How do you grip a protein surface where greasy side chains lie among charged ones? A binder has to cover the hydrocarbon without stranding a charge away from water. That was the problem facing a nanobody designed against a bacterial RNase H type-1 domain-containing protein. Every structure and binding effect here came from prediction, and none from experiment.

The target sequence was: MRVYSDGAARGNRGPAGAEAVLMNAEGAVVARLGKFLGHQTNNYAEYMGLLIGLQHAKSLGAREVEVFADSELLIRQLGGKYQVKSPTLKPLFQEAQKLLATFGKVKLAHVPRAQNAEADEMSNRAIDERMQPASGRRAPRPPA

The starting nanobody was: EVQLVESGGGLVQAGGSLRLSCVASGILSAIDELAWYRQPPGNERDWVATIIVGVPEYADSVKGRFTVSRDNAKNTLYLQMNSLEPEDTATYYCWDDDRRIWGQGTLVTVSS

Modelled complex:
């Protein structure tokens, strides 16, 4: 299973979205995932994109995963090259390591933003859809 | 249609523990955002905790005392409440953010 993940935030700690695109070994897309995150940083959103992608790949029964992300920081942290010192990112990093450990084979790769365009579009769509006035008529969301 | 049903509430002494459960009647996605809220008597609903993809977040008032978790196989959200205080007395509600639905609530009373 190939997982292309990304995340976006508008401005510093503005509205954020996460996305993932899952492809099988034949190169066919099997899932397109997007989620609104409320107000978060870019790094938080990129980790959440990875987490939703990995969790869904796990639910589909994937035994091997190849992760492609635009965040060099995320790839280096998960590859053991960088320490995670941020209290905000540390729980996301720990959950990502836990999920990756459940796969029989794991490969991590950084990809340029241009090659990750479908995942980037899904995160922006999730932000736009959540900012629509109709969603404000529902039951309360948790405060940040 | 999915329904959420909370259980595990009751009367407990201060310093005690309770575990709340929220069972969904339908299948939830592994990436759904689930939360606990509480409504103290005569007050509004306050956020307690949220979990998404195994990553929890907590209100400051419950950090270190409460733990939210999820069992995807059982379609169940949990809230482990330790070191309970009288101020934790409330009706506790399960919330599914993706479907925008509430459970019916379970009452927790903490006596001094």
């Amino acid at each position: 299973m190939r997982v292309y993940s990304d995340g976006a935030a508008r401005g510093n700690r503005g509205p954020a979205g996460a996305e993932a695109v899952l492809m099988n070994a034949e190169g066919a897309v099997v899932a397109r995932l997007g989620k609104f995150l409320g107000h978060q940083t870019n790094n938080y959103a990129e980790y959440m994109g990875l987490l939703i992608g990995l969790q869904h790949a796990k639910s589909l029964g994937a035994r091997e995963v190849e992760v492609f992300a635009d965040s060099e920081l995320l790839i280096r942290q998960l590859g053991g090259k960088y320490q995670v010192k941020s209290p905000t990112l540390k729980p996301l990093f720990q959950e990502a390591q836990k999920l990756l450990a459940t796969f029989g084979k794991v490969k991590l790769a950084h990809v340029p933003r241009a090659q990750n365009a479908e995942a980037d579009e899904m995160s922006n769509r999730a932000i736009d859809e959540r900012m629509q006035p109709a969603s404000g008529r529902r039951a309360p969301r948790p405060p940040a | 249609e999915v329904q959420l049903v909370e259980s595990g509430g009751g009367l407990v002494q201060a310093g005690g523990s309770l575990r709340l459960s929220c069972v969904a009647s339908g299948i939830l996605s592994a990436i759904d955002e689930l939360a606990w809220y509480r409504q103290p008597p005569g007050n509004e609903r306050d956020w307690v905790a949220t979990i998404i993809v195994g990553v929890p977040e907590y209100a400051d008032s419950v950090k270190g005392r409460f733990t939210v978790s999820r069992d995807n196989a059982k379609n169940t959200l949990y809230l482990q409440m330790n070191s309970l205080e009288p101020e934790d007395t409330a009706t506790y509600y399960c919330w599914d953010d993706d479907r925008r639905i509430w459970g019916q609530g379970t009452l927790v009373t903490v006596s001094s």

Numbering ran sequentially along each chain, without an antibody scheme. Mutations were always in the nanobody, and each variant was compared with its parent, the best design up to that point.

## Variant 1

The variant with A30S in CDR1 and V55I in CDR2 was predicted to bind more favorably than its parent. Ser30 lay against target Gln55, as alanine had. Ile55 kept valine's contacts with target Leu92 and Glu95 and also reached Leu51, so its extra carbon plausibly filled hydrophobic space. Neither mutation was tested alone, and both were kept.

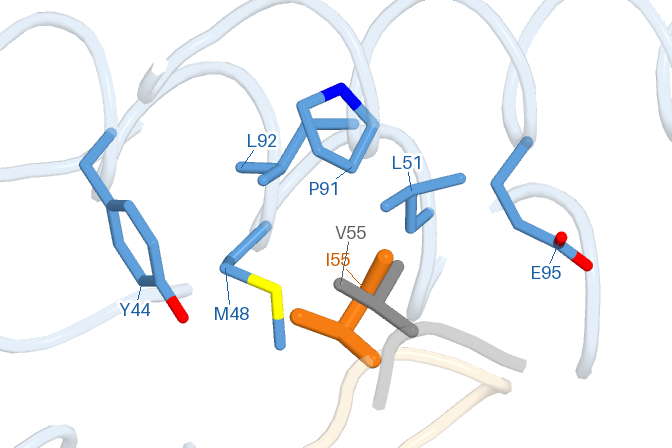
V55I near target Leu51, Leu92 and Glu95, with the old side chain gray, the new one orange and target residues blue. These views use one predicted model apiece and draw its polar contacts as dashes; the description keeps to bonds found in a majority of the models.

## Variant 2

Applied to the parent, T50I and G54T in CDR2 strongly disfavored predicted binding. Thr50 had made no lasting contact and Gly54 had only grazed target Glu95, yet the variant found no reliable binding position. Perhaps the loop needed glycine's flexibility, but the contacts offered no explanation.

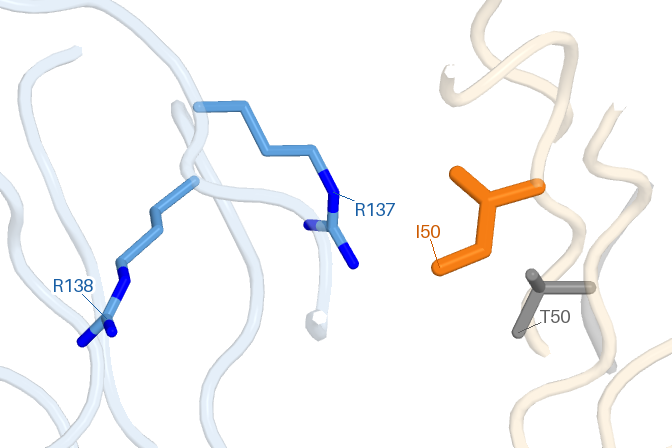
T50I beside target Arg137 and Arg138.

## Variant 3

What S30M, D32T, T50P and E57Q did to predicted binding was strengthen it. The nanobody shifted, and in CDR1, Met30 met target Ser59 instead of Gln55. Where Asp32 had brushed target Lys35, Thr32 packed against it and target Ile52, suggesting that an uncharged residue suited this spot. In CDR2, Pro50 grazed target Arg137, while Gln57 hydrogen-bonded to that arginine, replacing glutamate's bond to target Tyr44. All four went forward, sharing the credit.

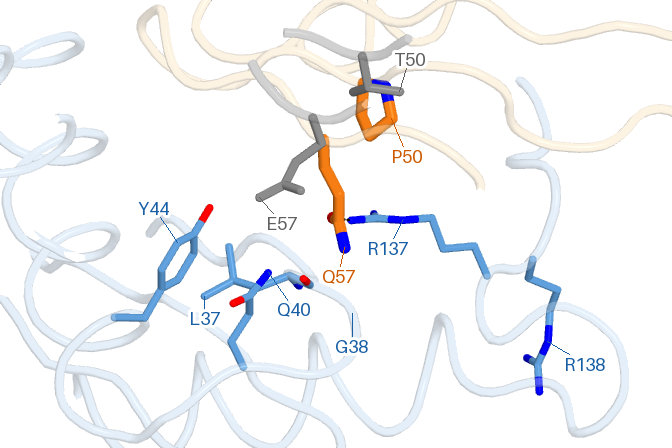
E57Q and T50P near target Tyr44, Arg137 and Arg138.

## Variant 4

In simulations, the variant with T32I, I52L, D97G and D98V was predicted to bind far less favorably than the parent, and its placement became uncertain. In CDR3, Asp97 had formed salt bridges with target Lys35 and Arg130, and Asp98 with Lys35. Removing those charges was a likely cost, though the packing of Thr32, and of the binder's Ile52 on target Met48, could also have suffered.

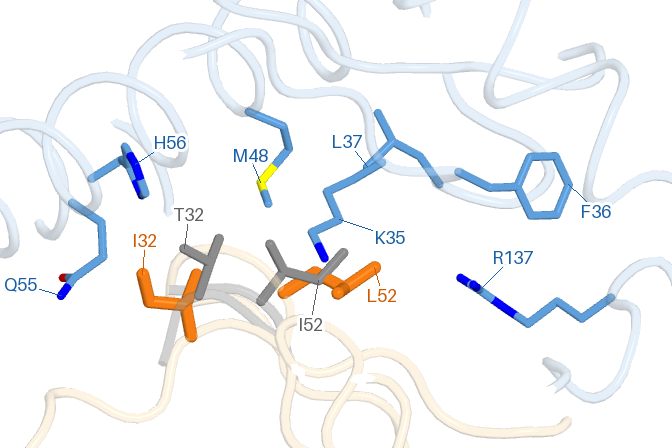
I52L and T32I laid onto the parent's pose, near target Lys35, Met48 and Gln55.

## Variant 5

V53K and R100E sharply disfavored computed binding, leaving no dependable pose. Val53 in CDR2 had nestled against target Leu51, Ile52 and Gln55, where burying a lysine would probably be expensive. Reversing the charge of Arg100 might have eased repulsion from target Arg130, but any such benefit was hidden.

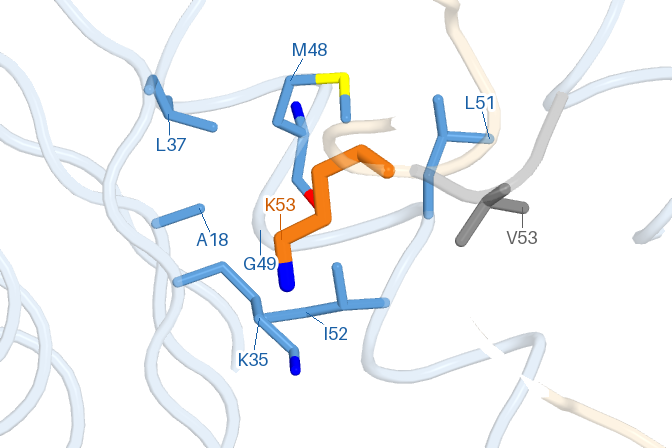
V53K laid onto the parent's pose, near target Met48, Leu51 and Ile52.

## Variant 6

What T32L did was strengthen predicted binding, and here we had a mutation on its own. Threonine had touched target Lys35 and Ile52, whereas leucine lay across target Leu33, Ile52 and Gln55. The longer, nonpolar side chain probably covered this greasy patch more fully. Leu32 joined the parent.

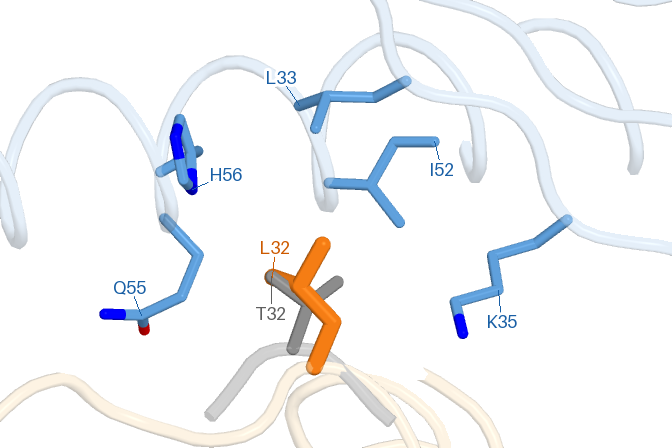
T32L among target Leu33, Lys35, Ile52 and Gln55.

## Variant 7

The L32Y and I52Y variant was computed to bind much less favorably than the parent, with no convincing placement. Leu32 had fitted its new patch, and the binder's Ile52 had rested on target Met48. A rigid aromatic ring may have been too bulky at either site.

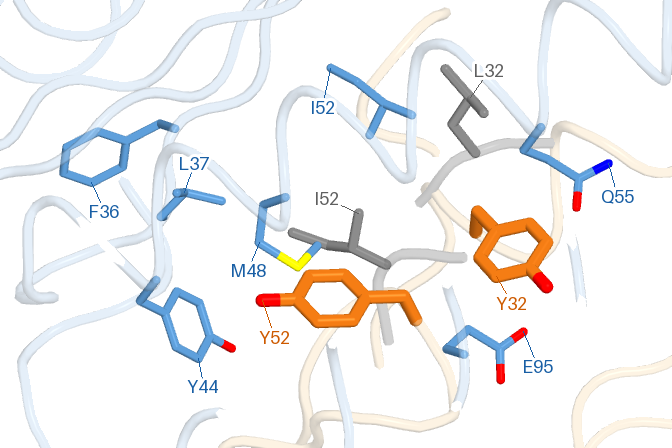
L32Y and I52Y laid onto the parent's pose, near target Met48, Ile52 and Gln55.

## Variant 8

Together, S29I, M30L, V53D and Y58R heavily disfavored modelled binding, and no clear pose emerged. Ser29 had skimmed target Ser59, Met30 had leaned on target Gln55, and Tyr58 had had no steady partner. Asp53 was the chief suspect, since it put a charge where valine had met hydrophobic residues.

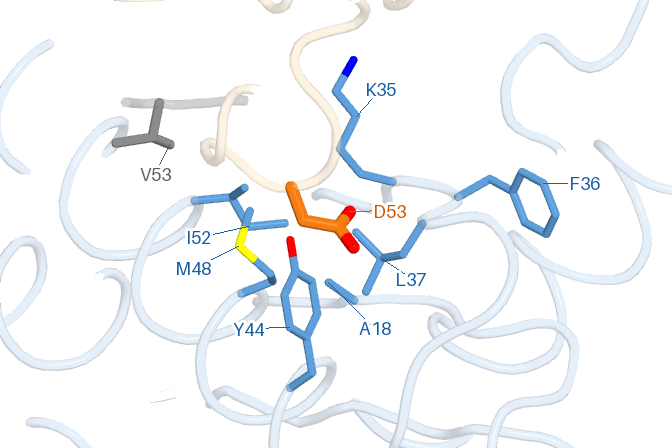
V53D laid onto the parent's pose, near target Lys35, Met48 and Ile52.

## Variant 9

What L32I and E33A did to predicted binding was weaken it greatly. This time the model could still place the nanobody. Ile32 kept leucine's partners and added target His56. Ala33 still touched target Lys35 but lacked Glu33's salt bridge to it. That loss seemed the likelier cause, despite a new bridge from framework Glu44 to target Arg141, although isoleucine's different branching could have contributed.

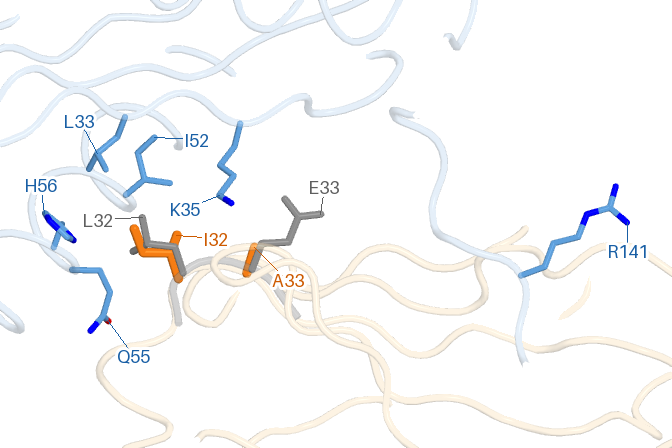
L32I and E33A near target Leu33, Lys35, Ile52 and His56.

## Variant 10

In simulations, the P50T variant was predicted to bind about as favorably as the parent. Proline had by now no steady contact, and the restored threonine only brushed target Arg137. Other contacts rearranged without net benefit, so proline seemed inessential, though it stayed in the parent.

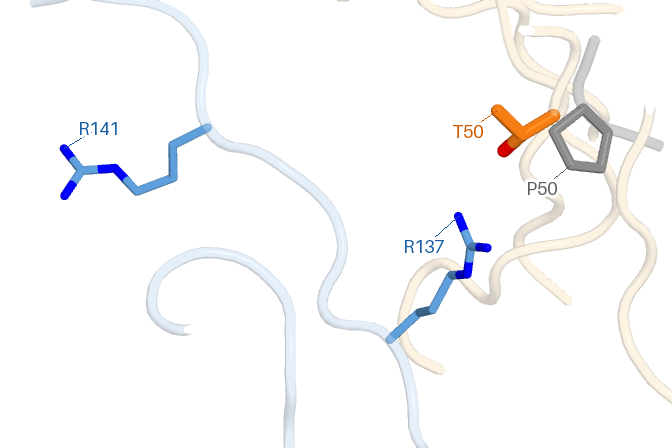
P50T near target Arg137 and Arg141.

## Variant 11

Applied to the parent, S29G disfavored predicted binding. Serine had only just reached target Ser59, and glycine made no lasting contact. So faint a touch hardly explained the drop, and glycine may instead have loosened CDR1.

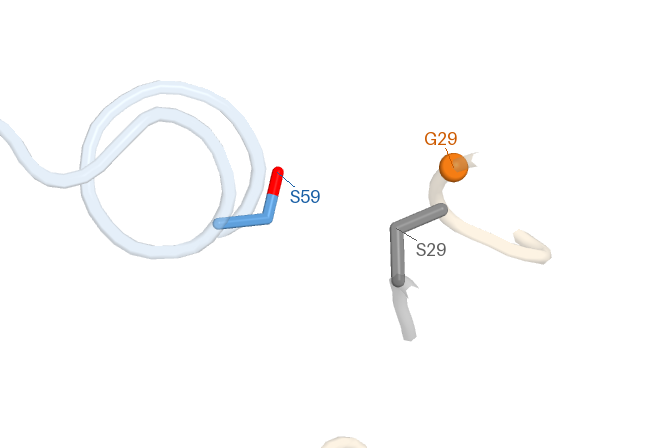
S29G beside target Ser59.

## Variant 12

I52E and V53M weakened computed binding severely and left the pose unresolved. Glutamate replaced the hydrocarbon that had covered target Met48, while methionine put a longer chain in valine's place by target Leu51 and Ile52. A buried charge, crowding or both could have been responsible.

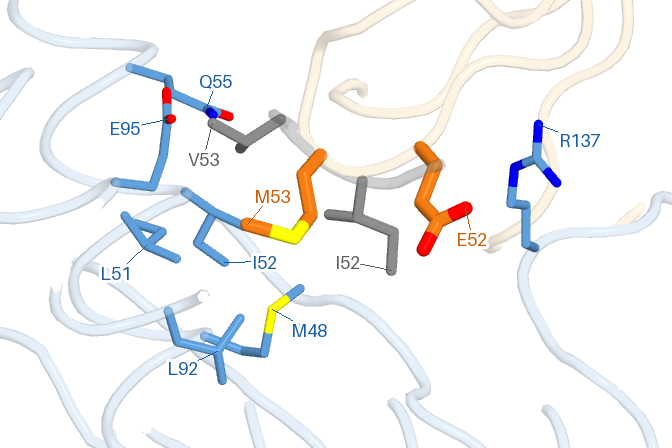
V53M and I52E near target Met48, Leu51, Ile52 and Gln55.

## Variant 13

The variant with L32I, V53I, G54T and D97Y was predicted to bind far less favorably than the parent, with no trustworthy pose. The isoleucines preserved hydrophobic character, but tyrosine could not replace Asp97's salt bridges to target Lys35 and Arg130. G54T had also appeared in an earlier setback, so the blame could not be assigned.

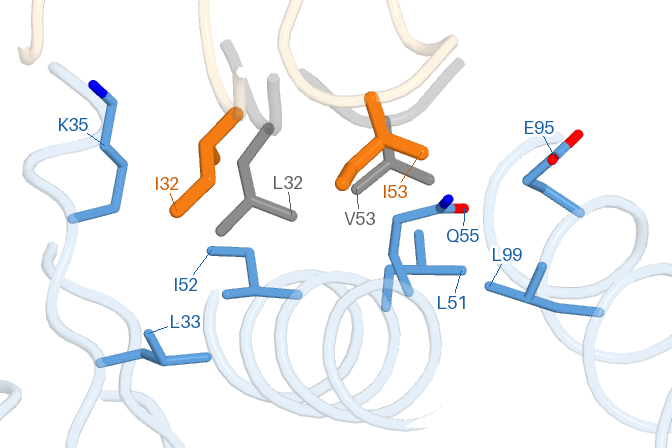
V53I and L32I near target Leu33, Leu51, Ile52 and Gln55.

## Variant 14

Applied to the parent, M30L, L32N, E33Q and I55V strongly disfavored predicted binding, and the nanobody found no settled position. Asn32 brought a polar amide to leucine's greasy patch, Gln33 removed a charge facing target Lys35, and Val55 trimmed a side chain that had reached target Met48 and Leu51. These costs may have accumulated, along with any from replacing Met30 beside target Gln55.

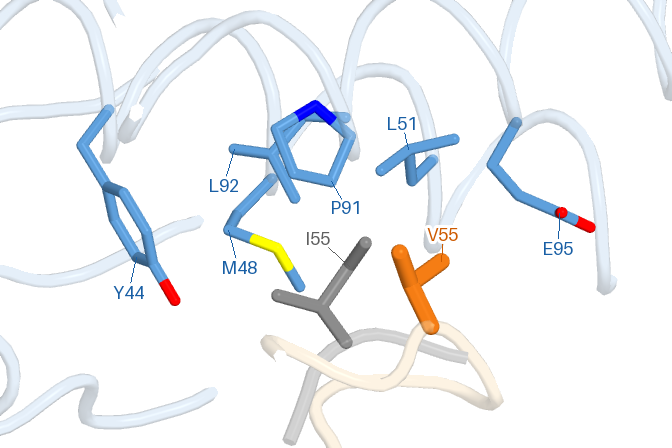
I55V near target Met48, Leu51, Leu92 and Glu95.

## Variant 15

What E33D and D98L did to modelled binding was weaken it drastically, again without a credible pose. Both original residues had formed salt bridges with target Lys35. Asp33 kept the charge but may have been too short, and Leu98 gave up the charge altogether.

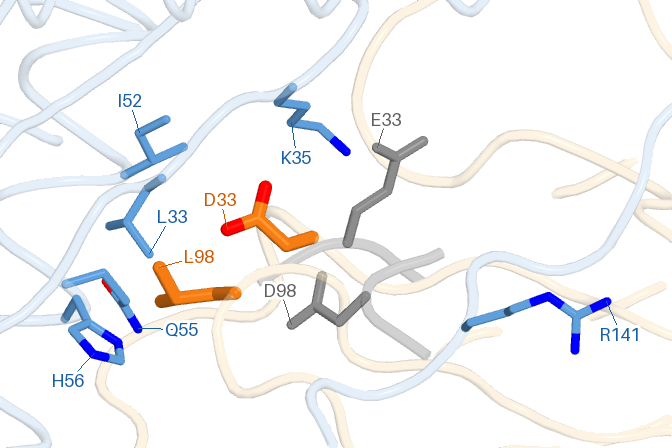
E33D and D98L near target Leu33, Lys35 and Arg141.

## What the target asked for

The best design was variant 6, predicted to bind far better than the start. It differed by A30M, D32L, T50P, V55I and E57Q.

Its sequence was: EVQLVESGGGLVQAGGSLRLSCVASGILSMILELAWYRQPPGNERDWVAPIIVGIPQYADSVKGRFTVSRDNAKNTLYLQMNSLEPEDTATYYCWDDDRRIWGQGTLVTVSS

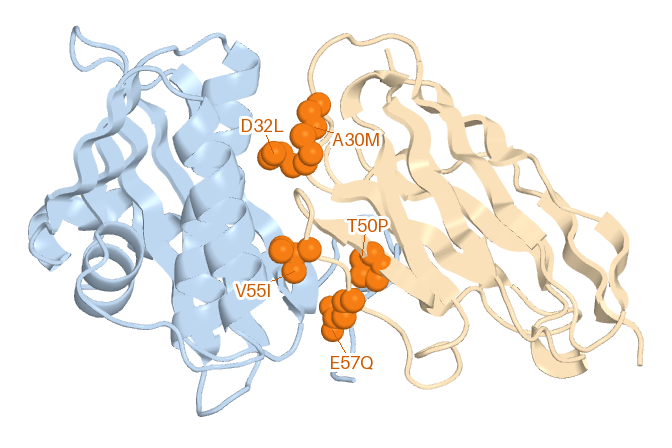
The final complex, with the target pale blue, the binder pale orange and side chains changed from the start as orange spheres.

So what did the predictions favor? First came aliphatic side chains on the target's hydrophobic surface. The binder's Leu32 covered target Leu33 and Ile52, and its Ile52, Val53 and Ile55 spanned target Met48, Leu51, Ile52 and Leu92. Leu32 had the clearest support, having been tested alone. At the edge, framework Tyr37 and Trp47 rested on target Pro140 and Pro142.

Second, the predictions favored keeping the binder's acidic Glu33, Asp97 and Asp98 around target Lys35, with Asp97 also reaching Arg130. Position 50 accepted proline or threonine, while position 29 preferred serine to glycine.

The things to avoid, though inferred from combined mutations, were charges at binder positions 52 and 53, aromatic bulk at 32 and 52, threonine in place of Gly54, and any shortening or removal of the acids that held target Lys35.